Side chains at the interface of a minibinder and a Crp/Fnr regulator

The surface this binder covers is mostly helical. It belongs to a Crp/Fnr family transcriptional regulator from Sphingomonas, and it follows a long helical stretch that is polar and charged at one end and largely hydrophobic at the other, with a segment from near the C-terminus alongside. The binder has 65 residues and three helices. All the structures and outcomes here are computed predictions, not laboratory measurements.

The target: MAIEFRPGQAPAQLADFDENRLLKTFPEPLRESLIGQATIIHLEDGDAVHDVGEEVSRSLFPLGSAMISMLADIDNGRSIEVASIGREGAIGGIVSCGHSPAFAKVVVLMGGRFLSLPMSFLEESKATSGLLRNIFCRYSDYLLAQIMQTVACNAFHSIEERAARWLLTAQDRAGDRLRLTQEEMARLLGVQRTTINAVARELQEEGLIATRRGAIEIESREGLLRRSCACYRTVENFFDDIIGETGSGASDGCD

The starting binder: NNFTDAQMKEIRKIYKQIQKYLRKLTKLFKKASLEDMDTPEFKKEHASIKKKLHKYFKKFLKVMQ

Structure prediction before any mutation:
């Protein structure tokens, strides 16, 4: 195996762990045990992480403002986002606990830096670190809760509410300026572009967002909170309640 | 988006069950220490909750087809 650094790859540094909320909880000895296998990769907006059925060999941890989307098929050729993942989380083996083929398409939504670990190495490390097992057990359940809530939200709530919810979630992970077209947003929310154009215009007229070439800038978080369905807060509460502060101890809950 | 009234009624019923067990899941983790998570009592309750979530989520997806 070549451990060559391709364009956009580099060895990870211990400080990189501070740019992701799960990795940030890792004490120095755990970071030292992982660092020899950790690389930083750069991915661009729209890059495919994996398709349905592909072998998943790496776990990816978004750093800073990077975001990825988990997409589920809703009919031939169309998909909808069922989870978004930024610096609060990770993808790759987290839900399936290892070597299962991918159940969903995962794409980069907001490009940037990712910490990458071989999934086999991560699974080996969990066998000897109760803290690592506990953190990923909790995160796995949080991600499942996010997926379930989002699928329900997609079934019950208006596109106006879902758009506000989505923008708030993206703001929390990538800040006020989102590199996102209205066409991309329509695909993520499973609606026609004209529908999103109308919603975006309404939000802009109310001073909640500003549209720019290839970007949406959030101007009023409080306004978006009033427009959002309760699902935004519900998912945030899942994170707070499930992830919370973790201490020592091993967990078998991942299996 | 184009479900019949009967389909929507069934979807809402299943959703209420999913919400019930998601609340149970969050309550379980909110109160648990890391050491609690190793106990047989926690593992049994955790597995029970996830079994129900899996059951109702599969039903939800089936109705959505």
């Amino acid at each position: 195996m070549a451990i060559e650094f391709r364009p956009g790859q580099a060895p990870a540094q211990l400080a990189d762990f501070d740019e992701n909320r799960l990795l940030k909880t890792f004490p120095e000895p755990l970071r030292e045990s992982l660092i020899g296998q950790a690389t930083i990769i750069h991915l661009e907006d729209g890059d495919a992480v994996h398709d349905v059925g592909e072998e998943v060999s790496r776990s990816l941890f978004p750093l800073g403002s990077a975001m990825i989307s988990m997409l589920a098929d809703i009919d031939n050729g169309r998909s909808i986002e069922v989870a978004s993942i930024g610096r609060e989380g990770a993808i790759g083996g987290i839900v399936s606990c290892g070597h299962s083929p991918a159940f969903a398409k995962v794409v980069v939504l907001m490009g940037g830096r990712f910490l990458s670990l071989p999934m086999s190495f991560l699974e080996e490390s969990k066998a000897t670190s109760g803290l690592l097992r506990n953190i990923f057990c909790r995160y796995s359940d949080y991600l499942l809760a996010q997926i379930m809530q989002t699928v329900a939200c997609n079934a019950f709530h208006s596109i106006e509410e879902r758009a506000a919810r989505w923008l708030l979630t993206a703001q929390d992970r990538a800040g006020d300026r989102l590199r996102l077209t209205q066409e991309e947003m329509a695909r993520l929310l499973g609606v026609q572009r004209t529908t999103i154009n109308a919603v975006a215009r309404e939000l802009q007229e109310e001073g909640l967002i500003a549209t720019r070439r290839g970007a949406i800038e959030i101007e009023s978080r409080e306004g978006l909170l009033r427009r959002s369905c309760a699902c935004y807060r519900t998912v945030e509460n899942f994170f707070d309640d499930i992830i919370g502060e973790t201490g020592s101890g091993a967990s078998d809950g991942c299996d | 988006n184009n479900f019949t009234d009967a389909q929507m009624k069934e979807i809402r019923k299943i959703y209420k069950q999913i919400q019930k067990y998601l609340r149970k899941l969050t309550k379980l983790f909110k109160k648990a220490s890391l050491e609690d998570m190793d106990t047989p009592e926690f593992k049994k309750e955790h597995a029970s909750i996830k079994k129900k979530l899996h059951k109702y989520f599969k039903k939800f997806l089936k109705v959505m087809q």

Each variant is ranked against the reference, meaning the best design so far, beginning with the starting binder. Substitutions are always in the binder, and the partners a binder residue touches are always in the target.

1. Binder H46, in helix 3, hydrogen-bonds to target D141. How does H46Q rate as a change to binding? Result: very harmful, by prediction. The variant cannot be placed reliably on the target, so there are no new contacts to read. Glutamine can also donate a hydrogen bond, which suggests that the shape or positioning of the histidine ring matters.

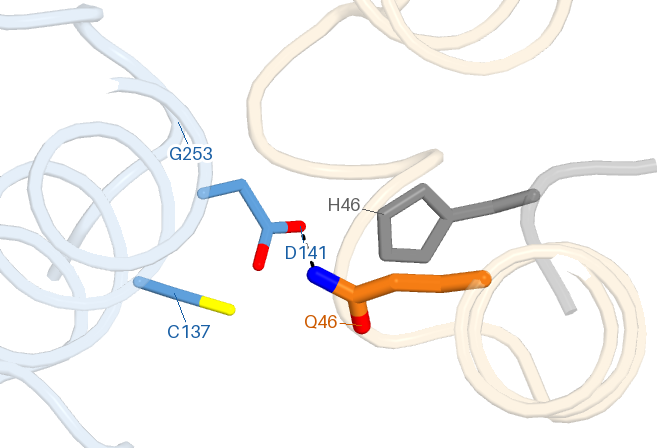
H46Q near target C137 and D141, with the old side chain in gray, the new one in orange and target residues in blue. These views use one predicted model apiece and draw its polar contacts as dashes; the text counts only contacts that most of the models share.

2. In helix 1, binder Y15 hydrogen-bonds to target Q149 and rests against A152 and F156, while binder L25 touches D141. Will the target be bound less tightly after Y15V/L25N? Result: yes, far less tightly, the prediction says. No dependable bound arrangement emerges. Both substitutions remove nonpolar surface, a plausible cause, but their effects cannot be separated.

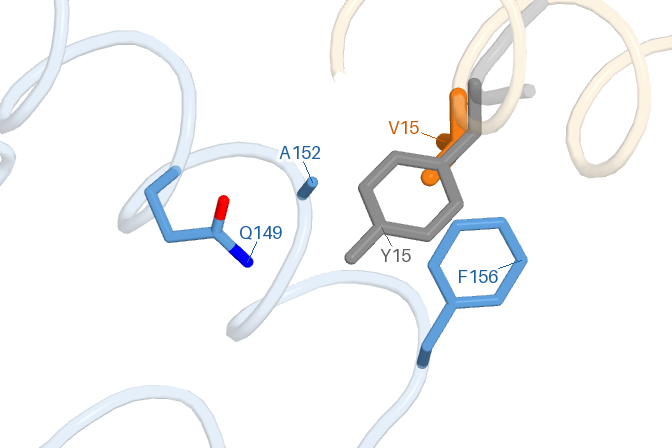
Y15V, with the variant overlaid on the earlier design's pose, beside target Q149, A152 and F156.

3. Binder A32, in the loop after helix 1, makes a backbone hydrogen bond to target R138. If we swap in A32S, does the binder hold on any differently? Result: yes, it is predicted to hold on better, and A32S joins the reference. The backbone bond stays, and nearby binder L34 gains packing against L131 and I135 and a backbone hydrogen bond to N134. Serine may act indirectly, settling the loop so that helix 2 sits more snugly.

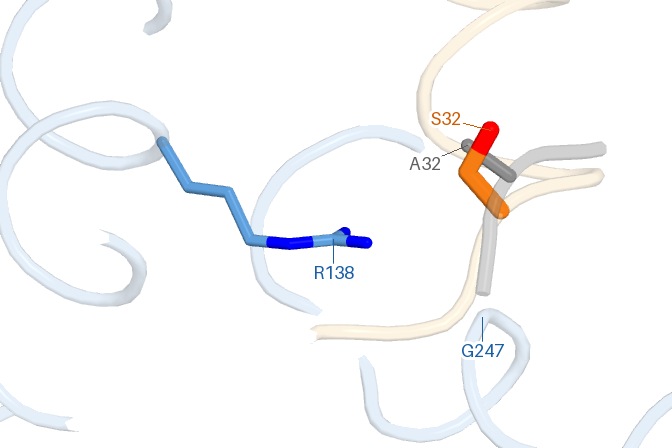
A32S with target R138 and G247.

4. Binder L22, in helix 1, lies against target A145 and F238. Is the L22G variant a weaker or stronger partner? Result: much weaker, as modelled. Its position on the target becomes uncertain. Glycine has no side chain to bridge these hydrophobic residues and also tends to destabilize helices, so either effect could be responsible.

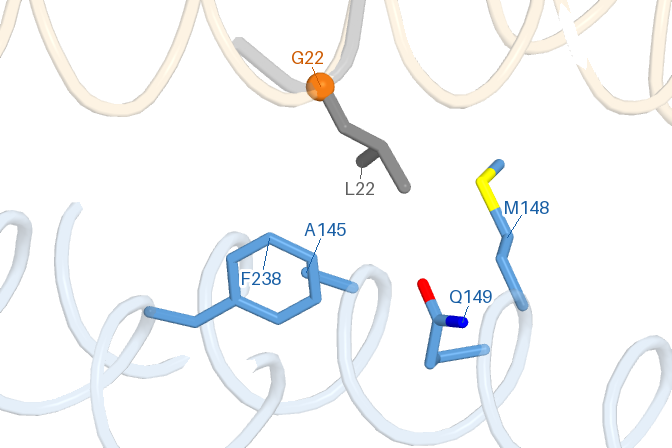
L22G, overlaid on the earlier design's pose, among target A145, M148, Q149 and F238.

5. Binder D38, in helix 2, forms a salt bridge with target R133 and a hydrogen bond to N134. How should we rate D38Y? Result: most likely very harmful to predicted binding. Tyrosine trades those interactions for a hydrogen bond to the backbone of target G130. Binder I18 gains contact with M148, but binder L34 loses L131, I135 and its backbone bond to N134. A short, acidic side chain probably helps anchor this helix.

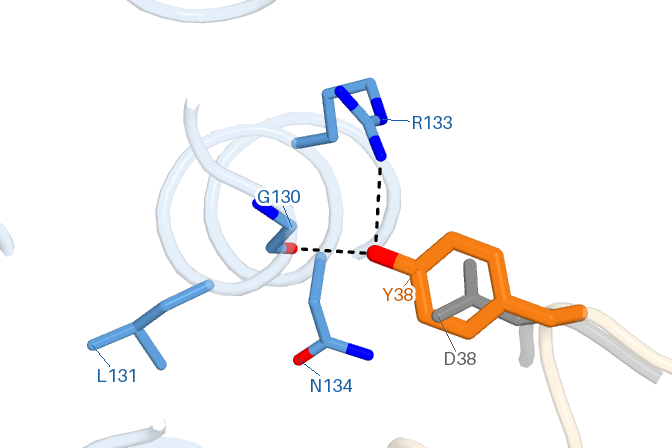
D38Y beside target G130, L131, R133 and N134.

6. Binder S33, in the loop, only grazes target R138. Its neighbor L34, in helix 2, nestles among L131, N134, I135 and R138. Will the target be held less tightly after S33R/L34V? Result: yes, binding is expected to loosen. The arginine just brushes N134, the valine keeps only N134, and binder D38 loses its hydrogen bond. Valine's shorter reach is a likely cause, though the arginine may contribute.

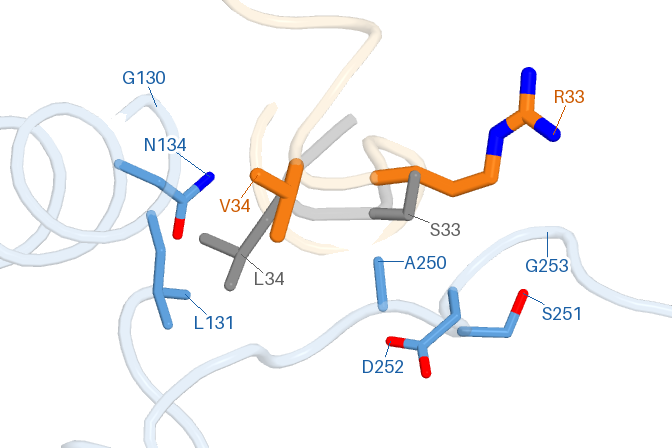
S33R/L34V with surrounding target residues, including L131, N134 and D252.

7. Binder Y15 sets its ring against target A152 and F156 and hydrogen-bonds to Q149. Does swapping in Y15L change the binder's hold? Result: yes, it loses hold in the prediction. Leucine still meets A152 and F156 but no longer engages Q149. The site seems to suit a larger side chain that can span the whole patch.

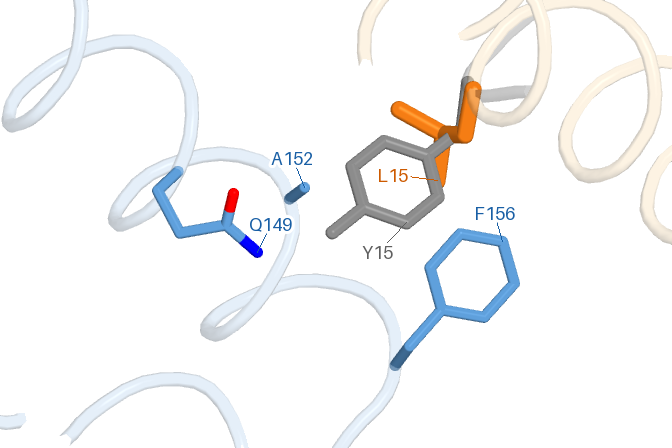
Y15L against target Q149, A152 and F156.

8. Binder L34 contacts target L131, N134, I135 and R138. Does L34Q make a weaker or stronger partner? Result: weaker, according to the computation. Glutamine touches only N134. Binder I18 picks up M148, but binder F29 loses a backbone hydrogen bond to R138, binder D38 its bond to N134, and binder F60 its contact with F156. A polar amide is presumably a poor match for the hydrophobic L131 and I135 of the target.

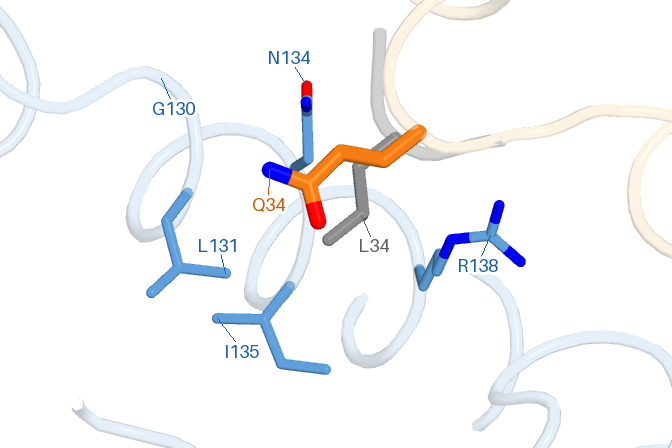
L34Q among target L131, N134, I135 and R138.

9. Besides that packing, binder L34 makes a backbone hydrogen bond to target N134. How does L34S rate? Result: harmful to modelled binding. Serine hydrogen-bonds to N134, but the leucine's packing is gone, as is the bond from binder D38 to N134. Together with the valine and glutamine variants, this points to a need for both reach and hydrophobicity.

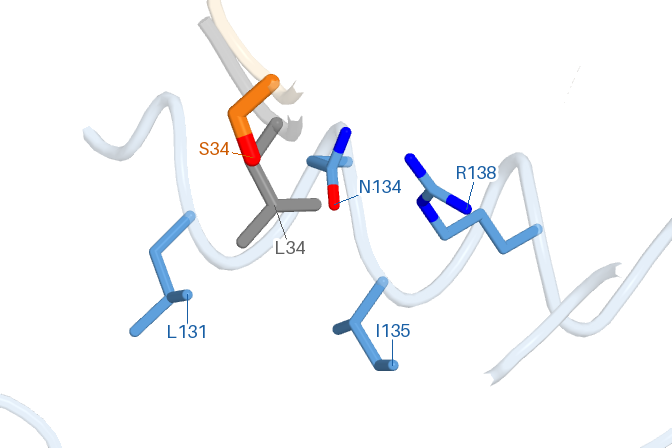
L34S with target L131, N134, I135 and R138.

10. Binder K30, late in helix 1, forms a salt bridge with target D241. Will the target be bound less tightly after K30E? Result: yes, less tightly, by prediction. Glutamate still touches D241, bringing negative charges together, and binder F29 loses its backbone bond to R138. Turning attraction into repulsion is the likely cost.

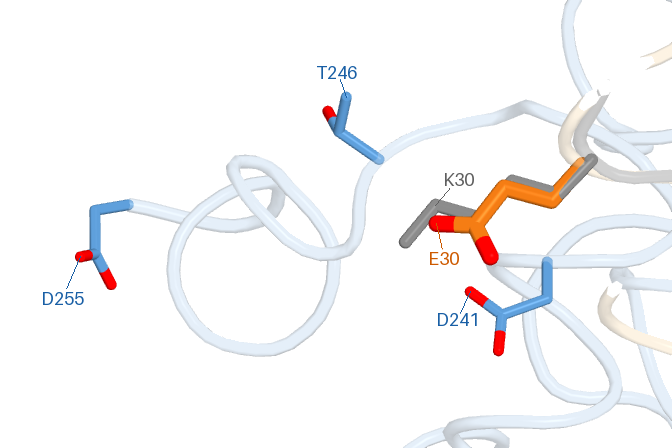
K30E near target D241, T246 and D255.

11. Binder F60, in helix 3, covers target V151, A152 and F156. With F60W swapped in, does the binder hold on differently? Result: not really; the predicted hold is about the same, and the reference keeps F60. Tryptophan adds A155 and binder I18 gains M148, while binder M64 loses A155 and binder F29 loses its backbone bond to R138. The gains and losses may simply cancel.

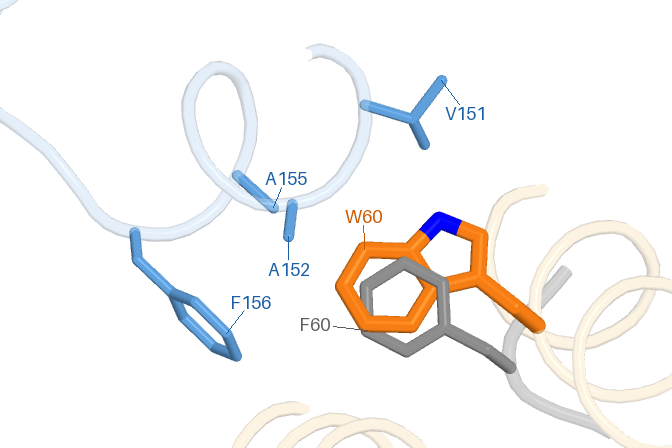
F60W over target V151, A152, A155 and F156.

12. Binder Y15 still pairs a hydrogen bond to target Q149 with packing against A152 and F156. Is the Y15W variant a weaker or stronger partner? Result: stronger, it appears from the prediction, and Y15W is carried forward with A32S. Tryptophan gives up the hydrogen bond but lies across M148, Q149, A152 and F156. Since the leucine and valine variants rank lower, broad aromatic coverage seems to count for more here than the bond.

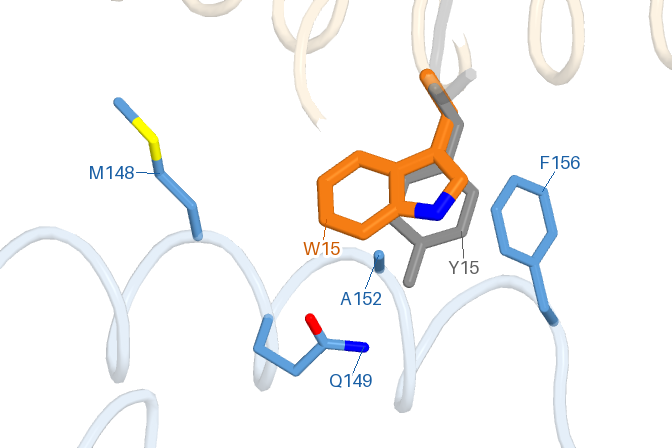
Y15W against target M148, Q149, A152 and F156.

13. In helix 2, binder M37 leans on target N134, C137 and R138, while binder D38 pairs with R133 and hydrogen-bonds to N134. How does M37S/D38S rate? Result: very harmful to computed binding. Both serines reach only N134, S37 by packing and S38 by a hydrogen bond. Losing the salt bridge fits the D38Y outcome, but the missing methionine packing could matter as much.

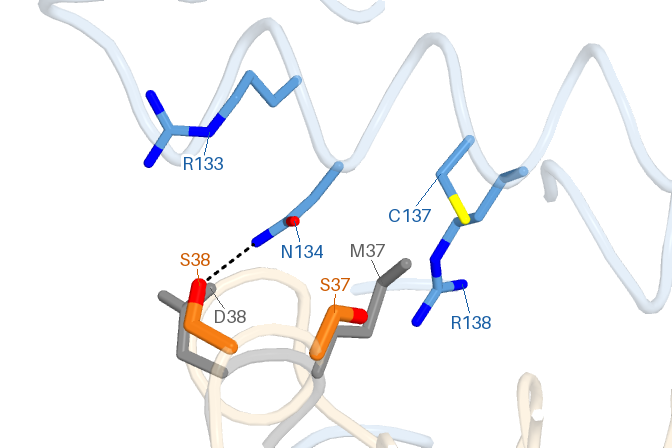
M37S/D38S beside target R133, N134, C137 and R138.

14. Binder T26, in helix 1, sits against target F238, D241 and I242. Will T26I leave the target less tightly bound? Result: no, about equally tightly as modelled, so T26 stays. Isoleucine touches the same residues, while binder L22 loses F238 and binder L34 loses L131. Both side chains are beta-branched, and that shared shape may matter more than polarity.

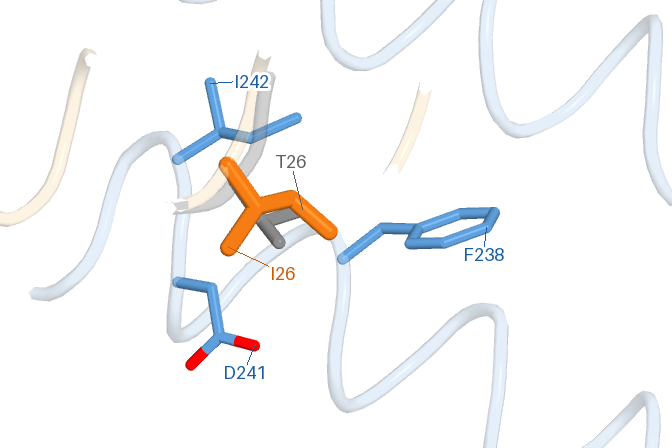
T26I with target F238, D241 and I242.

15. Binder S33 makes only glancing contact with target R138, and binder F57, in helix 3, presses on M148 and V151. If we swap in S33H/F57V, does the hold change? Result: yes, the binder is predicted to lose much of its hold. Histidine remains at the fringe of R138, and valine keeps only M148. Binder K30 gains a backbone-to-backbone bond with D241, but binder L53, F60 and M64 lose M148, F156 and A155, respectively. These losses along helix 3 suggest the valine is involved, although it is not tested alone.

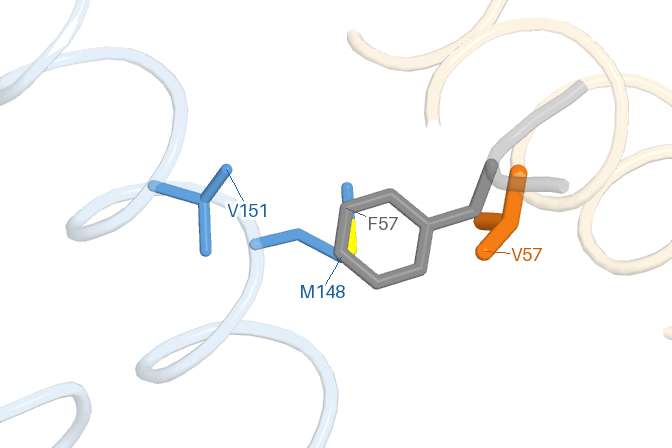
F57V beside target M148 and V151.

16. The ring of binder F57 spans target M148 and V151. Is the F57M variant a weaker or stronger partner? Result: weaker, by prediction. Methionine retains M148 but misses V151, and binder F60 slips off F156. Like valine, it is hydrophobic, so the position probably needs the breadth of a ring as well.

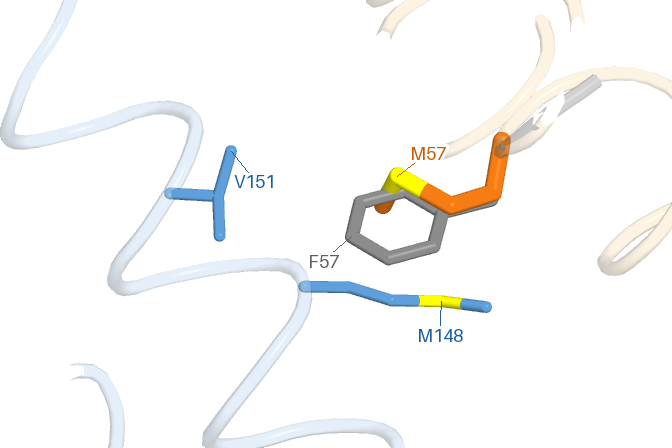
F57M beside target M148 and V151.

17. In helix 1, binder I11 touches target F156, and binder F29 lies against R138, D141 and I242. How does I11L/F29H rate? Result: most likely beneficial to predicted binding, and both substitutions enter the reference. Leucine keeps F156, while histidine keeps the old ring's partners and adds a hydrogen bond to D141. Packing against D141 passes from binder K50 to H46, and against A155 from binder M64 to F3. A polar ring plausibly suits these charged surroundings, but neither substitution can take the credit alone.

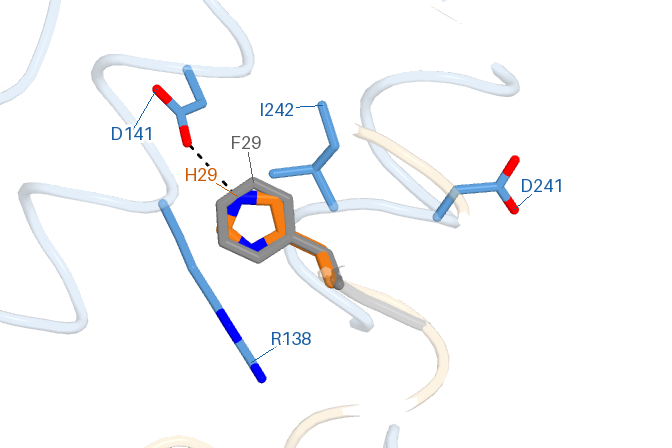
F29H among target R138, D141, D241 and I242.

18. Binder R12, in helix 1, rests against target F156. Will the target be bound less tightly after R12Y? Result: no, it is expected to be bound about as tightly, and R12 stays. Tyrosine touches the same residue and adds no new partner. Either side chain apparently offers enough surface for this contact.

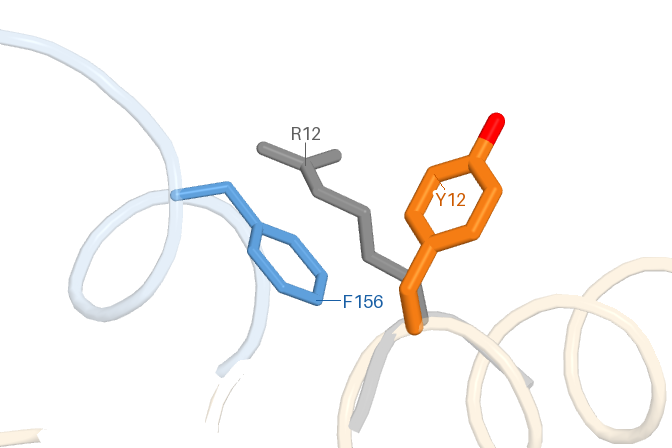
R12Y next to target F156.

The best design overall carries I11L/Y15W/F29H/A32S. It ranks far above the starting binder, and its interface is predicted with confidence.

Its sequence: NNFTDAQMKELRKIWKQIQKYLRKLTKLHKKSSLEDMDTPEFKKEHASIKKKLHKYFKKFLKVMQ

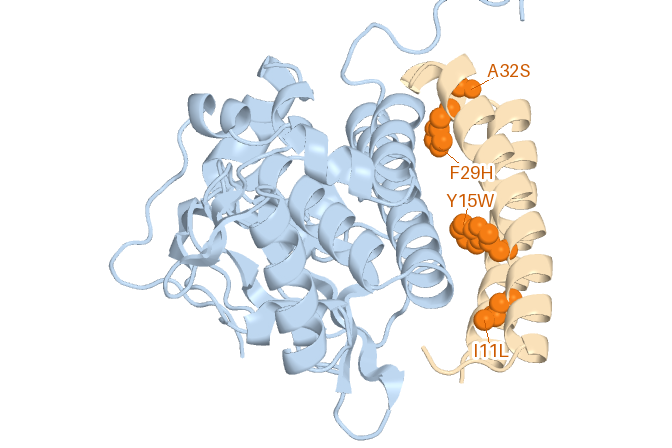
The whole final complex, with the target in pale blue, the binder in pale orange and the side chains that differ from the start as orange spheres.

What does this target want from a binder? At its hydrophobic end, around target M148, V151, A152 and F156, the predictions favor broad aromatic side chains: tryptophan at binder position 15, phenylalanine at 57, and either at 60. Toward the middle, they favor keeping binder L22 against target A145 and F238.

The charged part of the surface calls for complementary partners. The favored design surrounds target D141 with hydrogen bonds from binder H29 and H46 and a salt bridge from binder K50, though H29 is only assessed together with L11, and K50 is never varied. Binder K30 pairs with target D241, and binder D38 with target R133. Serine at binder position 32 is favored too, along with a leucine at 34 that reaches target L131 and I135.

The predictions leave some freedom at binder positions 12 and 26, where tyrosine and isoleucine, respectively, make little difference. They argue against smaller, nonaromatic residues at 15 and 57, glycine at 22, a negative charge at 30, short or polar residues at 34, giving up the acid at 38, and glutamine at 46.